Student: How does a nanobody grip a surface where greasy side chains lie among polar and charged ones, whose water is costly to displace? That is the problem at this site on cystatin-B from Triplophysa.

The target sequence is: MSRPVGGYGEEIDLHSEIQGICEKVKPNVEKKADQKFHTFIPLSFIQQIVAGTNYIIKVYVGHAGADECIHVKVFQALSGNGGKLAVHGHQYPKTKADIITTF

The starting nanobody is: QVQLQESGGGLVQAGGSLRLSCAASGGTFSDYTMGWFRQAPGKEREFVAASNELIDRTYYADSVRGRFTISRDNAKNTVYLEMNSLKPEDTAVYYCAAQGVHKSRYFEADGYDFWGQGTQVTVSS

Predicted complex (target, then binder):
């Protein structure tokens, strides 16, 4: 069983909170990656609880069935600080099989 | 524009099973993520299950995981909801829904653009 380093937990399948985060950060991810993604479907993520939460999210971006993903690092502030989202980095291109690593 | 029609609802005893069907027409079936929602009287429409074949993923509400199974028959342009170990709490109108397969807003009704008319499921104790 592969485990990310840096205080992150194991890889977790998509749930509604991550879906919402990805919807909100997509334009910023596209800007930072200098890409336009017609397909932007989160698959899974790892998380690290700090004063807020760091997420690294595996997002499917393939067209016509291509095996293409981007890994996106997003910080979410505590709800007491408005829960603001910040894109802290990305790794692109990746495949569906690539495990999520910390960065 | 896809059109959706549910069938298979009815009255069943607690512990029983039902299979709901949703026939899709008027579009290319492979272009859609298919979902099931339900609404009990006086409650908001809630997510039950979704299937996105582009990414080979299915999703279930916690309340139905392990009891319900979503599946598709692409030759018949039909999505199914097999409901086992039914409980009185499962009593609701069940709706079939569709959104484009490239979207990922599975868990909220407002993510879906096309809806069936619904089929009543009643689970007696």
């Amino acid at each position: 069983m592969s485990r990310p380093v840096g205080g992150y937990g194991e890889e977790i399948d998509l749930h509604s909170e991550i879906q919402g985060i990805c919807e909100k950060v997509k334009p910023n991810v596209e800007k930072k990656a200098d890409q336009k993604f017609h397909t932007f479907i989160p698959l899974s993520f790892i998380q690290q609880i700090v004063a807020g939460t760091n997420y690294i999210i595996k997002v499917y971006v393939g067209h016509a069935g291509a095996d293409e993903c981007i890994h996106v690092k997003v910080f979410q502030a505590l709800s007491g600080n408005g829960g603001k989202l910040a894109v802290h980095g990305h790794q692109y291109p990746k495949t569906k099989a690539d495990i999520i690593t910390t960065f | 524009q896809v059109q959706l029609q549910e069938s298979g609802g009815g009255l069943v005893q607690a512990g029983g099973s039902l299979r709901l069907s949703c026939a899709a027409s008027g579009g290319t079936f492979s272009d859609y993520t298919m979902g099931w929602f339900r609404q009990a009287p006086g409650k908001e429409r809630e997510f039950v299950a979704a299937s996105n074949e582009l990414i080979d993923r299915t999703y279930y509400a916690d309340s139905v995981r392990g009891r319900f199974t979503i599946s598709r028959d692409n030759a018949k342009n039909t999505v199914y909801l097999e409901m086992n170990s039914l409980k009185p709490e499962d009593t609701a109108v069940y709706y079939c829904a569709a959104q484009g397969v490239h979207k990922s807003r599975y868990f909220e009704a407002d993510g879906y653009d096309f809806w069936g008319q619904g089929t009543q499921v009643t689970v007696s104790s």

Tutor: The site spans helix, strand and loop residues. Structures and outcomes here are computed rather than measured, with each effect taken from a comparison of scores for predicted interfaces. Numbering runs sequentially along each chain, without an antibody scheme.

Student: Every substitution is in the binder, starting with phenylalanine 107 to arginine. This CDR3 ring rests against the target's Leu14, His15, Ser16 and Gln19.

Tutor: That is predicted to impair binding severely. The candidate has no reliable pose, so its contacts are unknown. Putting a charge where the ring was packed is probably costly.

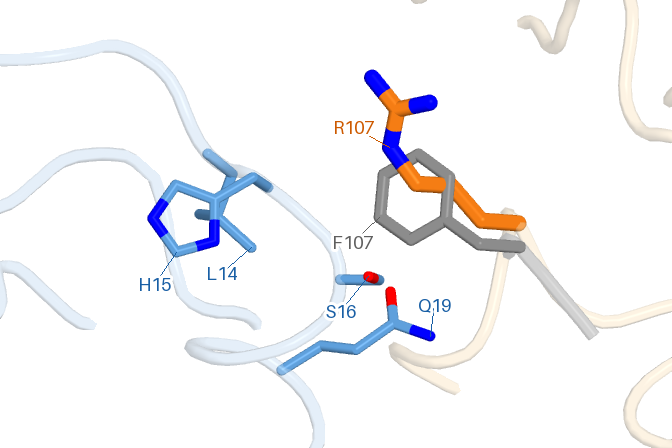
Phenylalanine 107 to arginine near target Leu14, His15, Ser16 and Gln19, with the old side chain gray, the new one orange and target residues blue. Only one of the repeated predictions is pictured each time, with dashes for its possible hydrogen bonds; the text follows the consensus of the predictions, so the two can differ.

Student: What about glutamate 108 to serine? The glutamate hydrogen-bonds to target Gln19.

Tutor: It is predicted to be harmless, with no gain, so the starting design remains the incumbent. Serine makes no lasting target contact, suggesting that the bond contributes little.

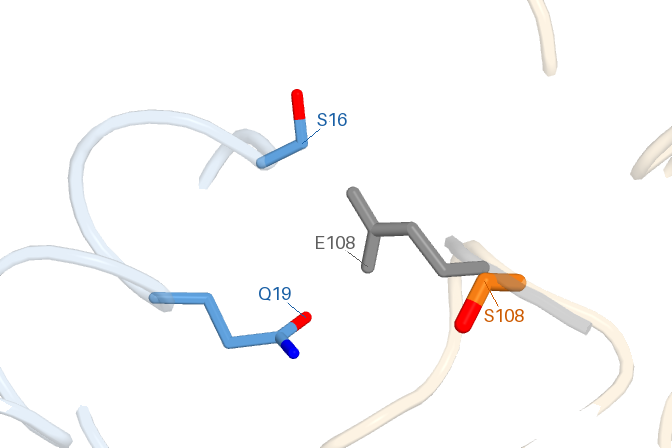
Glutamate 108 to serine, with target Ser16 and Gln19.

Student: In CDR2, Arg57 only grazes target Leu43. How does arginine 57 to asparagine fare?

Tutor: This candidate is inferior by the score. Asparagine grazes Leu43 too, so the contacts leave the loss unexplained.

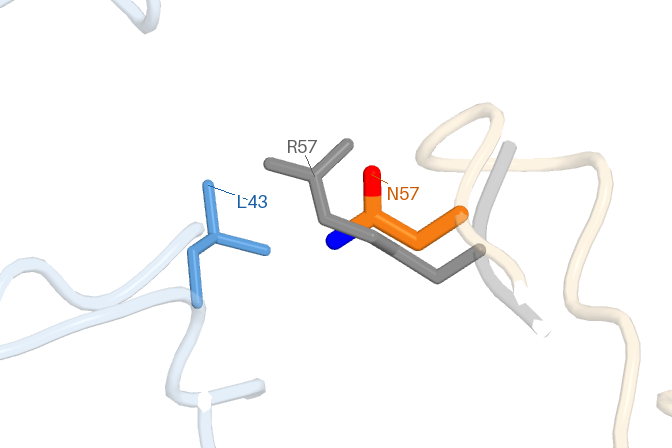
Arginine 57 to asparagine beside target Leu43.

Student: And histidine 102 to asparagine, in CDR3? The histidine lies against target His38 and hydrogen-bonds to Thr39.

Tutor: Predicted binding is about unchanged, and the incumbent stays. Asparagine gives up the His38 packing but keeps the Thr39 bond, which may be the more useful contact.

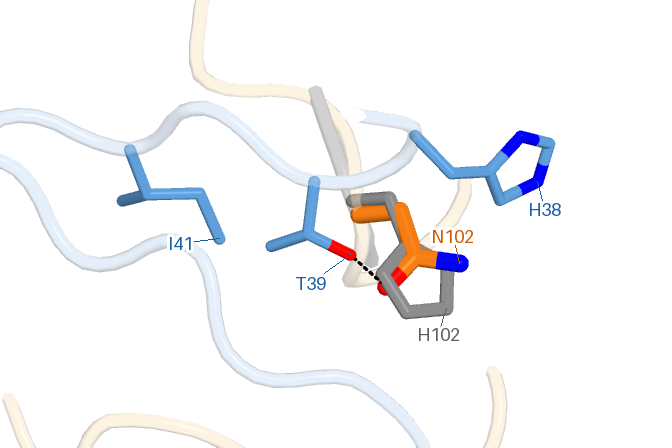
Histidine 102 to asparagine, with target His38, Thr39 and Ile41.

Student: Leu54 in CDR2 leans on target Tyr60. What does leucine 54 to phenylalanine do?

Tutor: The candidate is predicted to bind more weakly. The ring touches Tyr60 and also target Gly65, but its shape may fit less well despite the added contact.

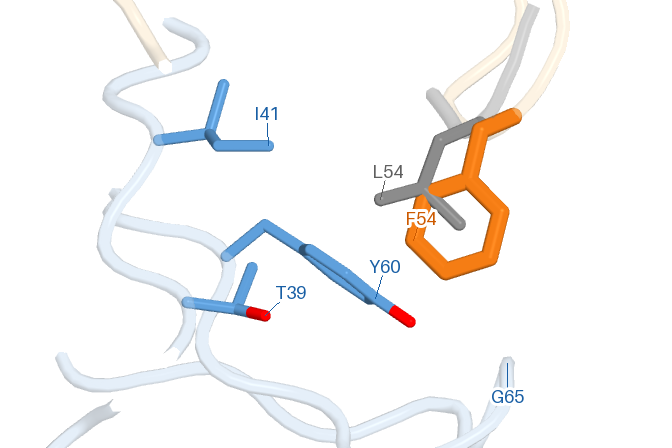
Leucine 54 to phenylalanine among target Thr39, Ile41, Tyr60 and Gly65.

Student: Next door is isoleucine 55 to valine. The isoleucine nestles against target Ile41, Leu43 and Tyr60.

Tutor: This is predicted to improve binding, and Val55 joins the incumbent. It meets the same strand residues, so perhaps the smaller hydrophobic group settles among them with less strain.

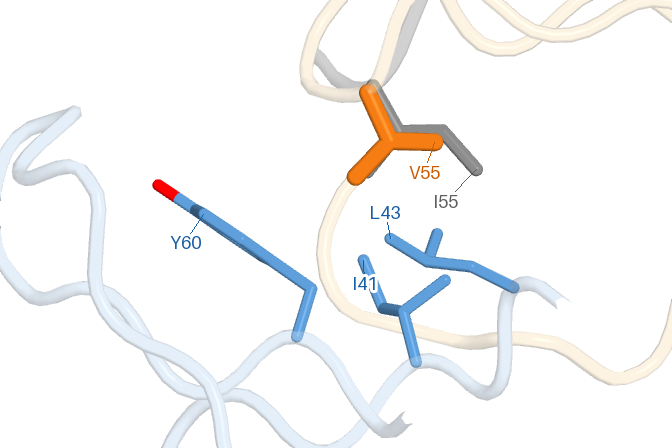
Isoleucine 55 to valine, with target Ile41, Leu43 and Tyr60.

Student: What of phenylalanine 107 to histidine, at the ring covering target Leu14, His15, Ser16 and Gln19?

Tutor: It is predicted to be harmful. Histidine merely brushes Gln19. Binder Tyr59 and Tyr106 both lose Leu14, and Tyr106 loses its backbone hydrogen bond to Gln19, though binder Ser104 gains one. The phenylalanine seems to hold its neighbours in place.

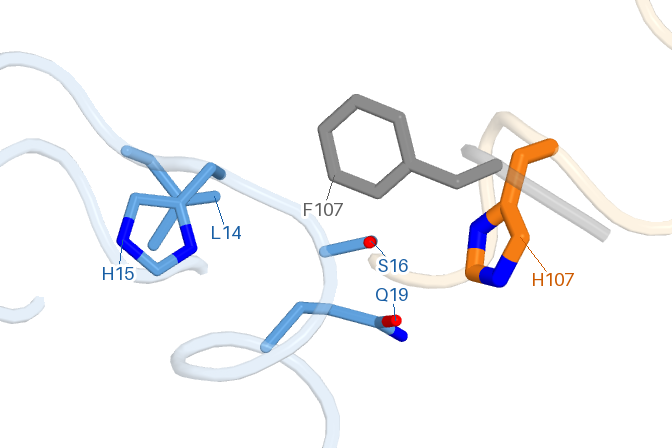
Phenylalanine 107 to histidine beside target Leu14, His15, Ser16 and Gln19.

Student: Consider tyrosine 106 to lysine. The tyrosine touches target Leu14, and its backbone hydrogen-bonds to Gln19.

Tutor: Weaker binding is predicted. The backbone bond survives but the Leu14 contact goes, probably because a flexible, charged chain covers leucine less well than a ring does.

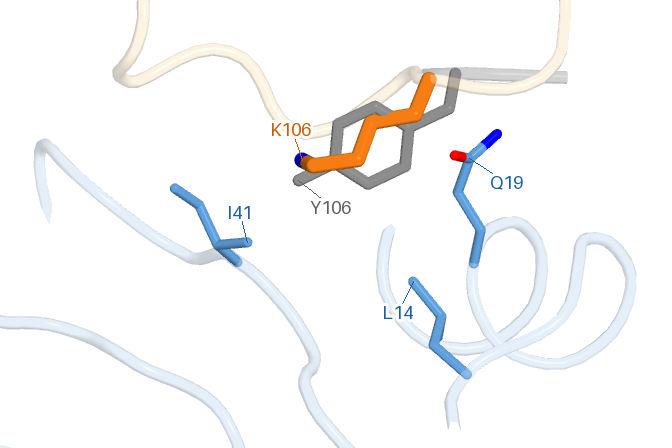
Tyrosine 106 to lysine, with target Leu14, Gln19 and Ile41.

Student: And phenylalanine 107 to isoleucine, against that same target patch of Leu14, His15, Ser16 and Gln19?

Tutor: By the score, it is far inferior. Isoleucine touches Ser16 and Gln19, with a backbone hydrogen bond to the latter, but misses Leu14 and His15. Hydrophobicity apparently cannot replace the ring's reach and flat face.

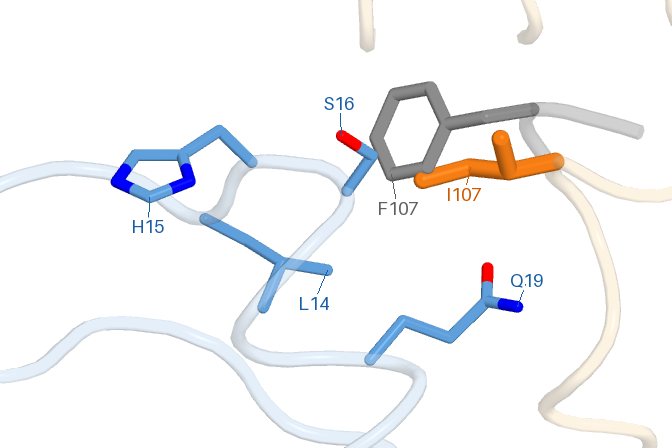
Phenylalanine 107 to isoleucine near target Leu14, His15, Ser16 and Gln19.

Student: Binder Arg105 forms a salt bridge with Glu23 on the target's helix. What happens with arginine 105 to asparagine?

Tutor: That is predicted to impair binding. Asparagine hydrogen-bonds to target Gln19 instead, which seems a poor exchange for Glu23.

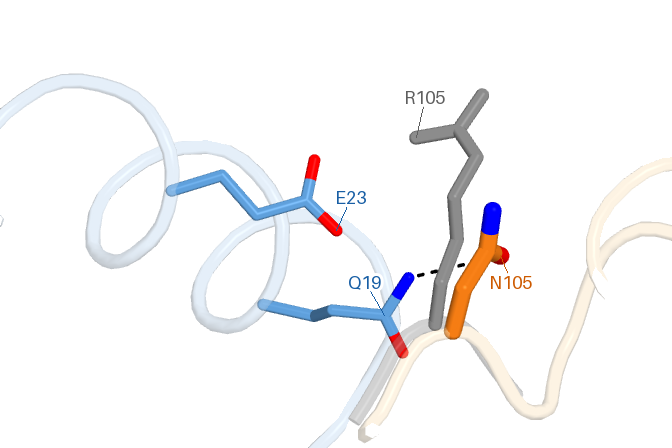
Arginine 105 to asparagine, with target Gln19 and Glu23.

Student: Back at the contact with target Tyr60, how about leucine 54 to asparagine?

Tutor: It is predicted to be very harmful, and no dependable pose emerges. The two side chains are similar in size, so lost hydrophobic character is the likely cause.

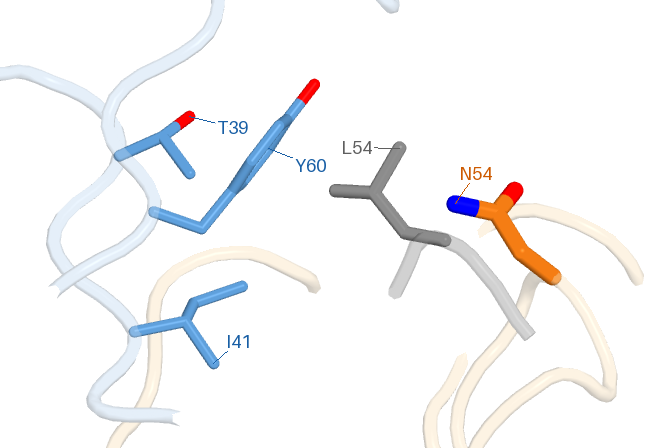
Leucine 54 to asparagine, overlaid on the earlier design's pose, with target Thr39, Ile41 and Tyr60.

Student: What does arginine 105 to tyrosine do, given the arginine's salt bridge to target Glu23?

Tutor: The candidate is inferior by the score. Tyrosine lies against target Gln19 and Glu23, but packing alone probably fails to replace a polar bond to the carboxylate.

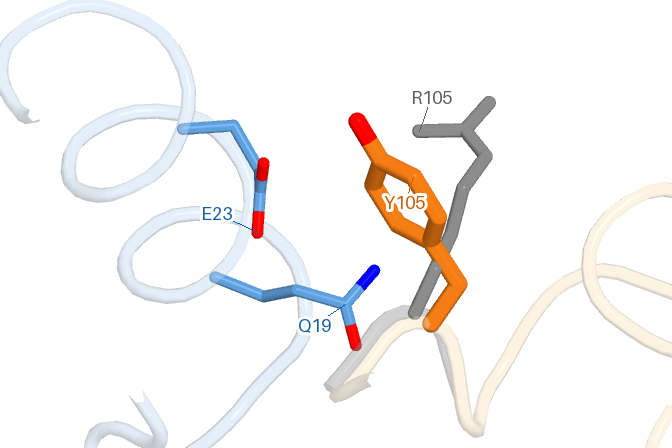
Arginine 105 to tyrosine beside target Gln19 and Glu23.

Student: And arginine 105 to histidine, at the same bridge to target Glu23?

Tutor: This candidate is predicted to bind more tightly and becomes the incumbent. Histidine both packs against Glu23 and hydrogen-bonds to it, while binder Ser104 gains a hydrogen bond to the backbone of target Phe40. A compact partner for Glu23 may matter more than a full charge.

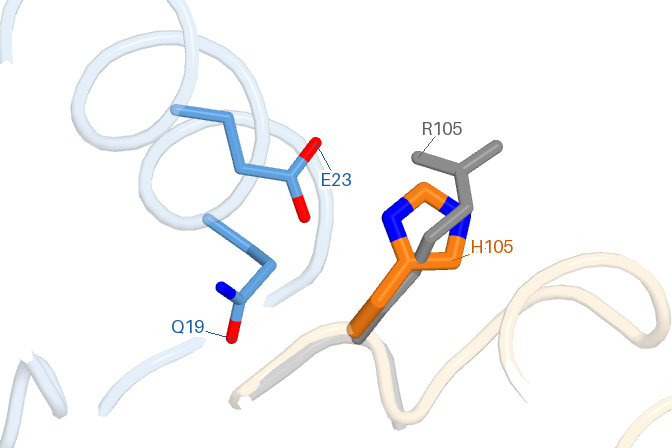
Arginine 105 to histidine, with target Gln19 and Glu23.

Student: Ser104 now has that bond to target Phe40 and also touches Ile41. What follows from serine 104 to alanine?

Tutor: It is predicted to be helpful, and Ala104 is carried forward. The hydroxyl's bond is gone, but the methyl sits against target Ile41 and Pro42. Binder His102 gains a backbone-to-backbone hydrogen bond with Phe40, and binder Arg57 now rests on target Leu43. A small nonpolar group may let the loop seat more closely.

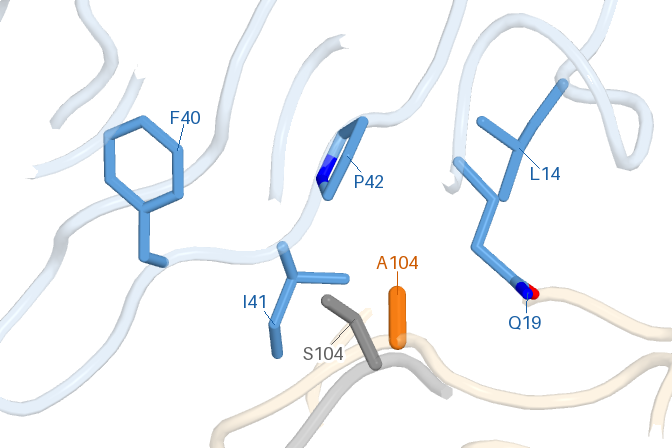
Serine 104 to alanine among target Leu14, Gln19, Phe40, Ile41 and Pro42.

Student: Gly100 in CDR3 has no persistent target contact. What about glycine 100 to serine?

Tutor: The two are about level by the score, so the incumbent keeps glycine. Serine finds no stable partner on the target either, which probably explains the indifference.

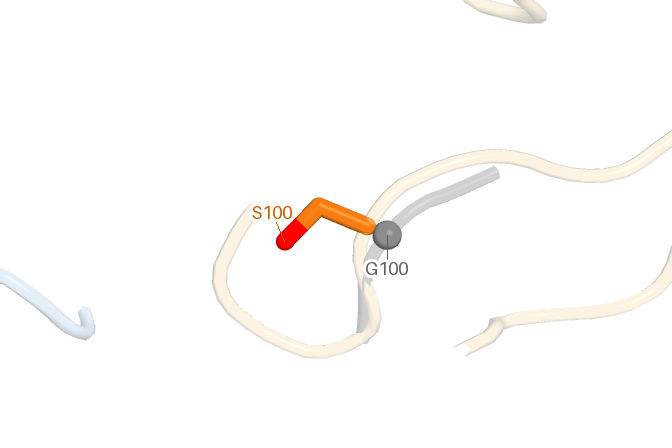
Glycine 100 to serine, with no target residue near enough to draw.

Student: Then valine 55 to glycine, where the valine meets target Ile41, Leu43 and Tyr60?

Tutor: Much weaker binding is predicted, and the nanobody cannot be placed with confidence. Removing the side chain presumably leaves that hydrophobic patch uncovered and may loosen CDR2.

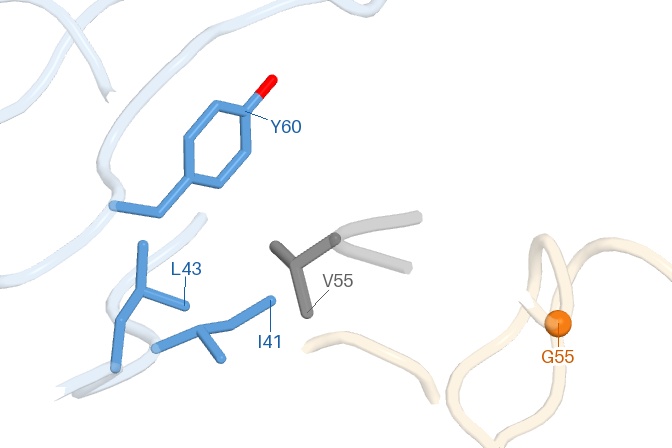
Valine 55 to glycine, overlaid on the earlier design's pose, with target Ile41, Leu43 and Tyr60.

Student: Tyr59 in CDR2 contacts target Leu14. How does tyrosine 59 to tryptophan compare?

Tutor: It is predicted to impair binding. Tryptophan still reaches Leu14, but binder His102 loses its packing against target Thr39 and its backbone bond with Phe40. The larger ring may shift how the nanobody sits.

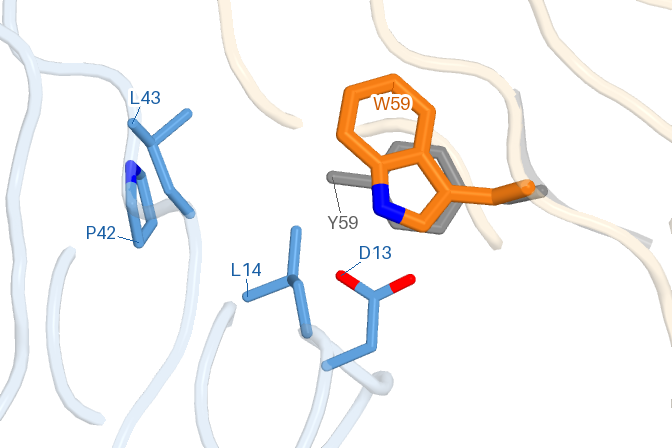
Tyrosine 59 to tryptophan near target Asp13, Leu14, Pro42 and Leu43.

Student: And alanine 104 to threonine, where the methyl touches target Ile41 and Pro42?

Tutor: That candidate is far inferior by the score. Threonine keeps both contacts, yet binder His102 loses its packing against target His38 and its backbone bond with Phe40. Binder Phe107 also loses a backbone hydrogen bond that it makes to target Gln19 in the incumbent. The branched side chain probably props the loop away.

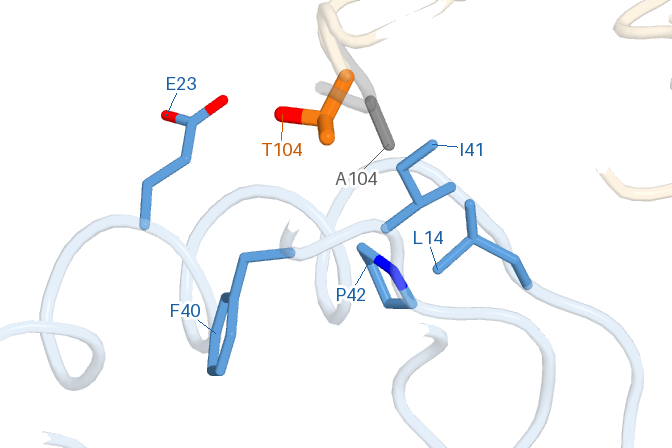
Alanine 104 to threonine among target Leu14, Glu23, Phe40, Ile41 and Pro42.

Student: Which design comes out best overall?

Tutor: The one combining isoleucine 55 to valine, arginine 105 to histidine and serine 104 to alanine. It is far superior to the start by the score, and its interface is predicted with confidence.

Its sequence is: QVQLQESGGGLVQAGGSLRLSCAASGGTFSDYTMGWFRQAPGKEREFVAASNELVDRTYYADSVRGRFTISRDNAKNTVYLEMNSLKPEDTAVYYCAAQGVHKAHYFEADGYDFWGQGTQVTVSS

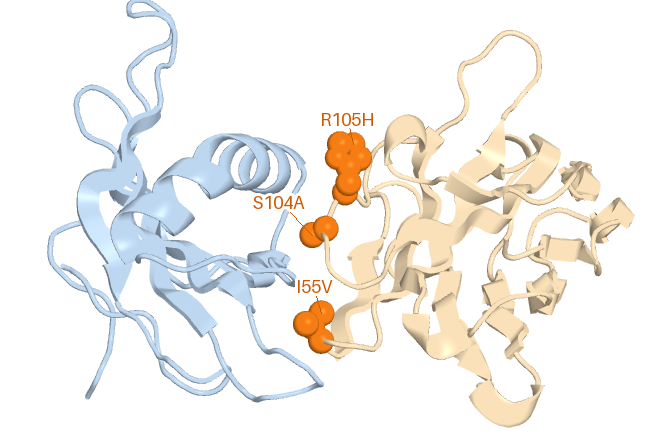
The whole final complex, with the target pale blue, the binder pale orange and the side chains that differ from the start as orange spheres.

Student: So what does this target want from a binder?

Tutor: The predictions favor closely fitted hydrophobic contacts in two areas. Over the target's strands, they favor binder Leu54 against Tyr60, Val55 against Ile41, Leu43 and Tyr60, and a small Ala104 against Ile41 and Pro42. Around target Leu14, they favor the binder's aromatic Tyr59, Tyr106 and especially Phe107.

Among polar binder residues, they prefer His105 as a hydrogen-bonding partner for target Glu23, and Arg57 over asparagine. Position 102 accepts histidine or asparagine, both bonding to target Thr39, while positions 100 and 108 tolerate serine.

They argue against extra bulk at binder positions 54, 59 and 104, asparagine at 54, glycine at 55, lysine at 106, and a residue at 105 that makes no polar bond to Glu23. At 107, the charged, polar aromatic and aliphatic replacements all fall short of phenylalanine in predicted binding.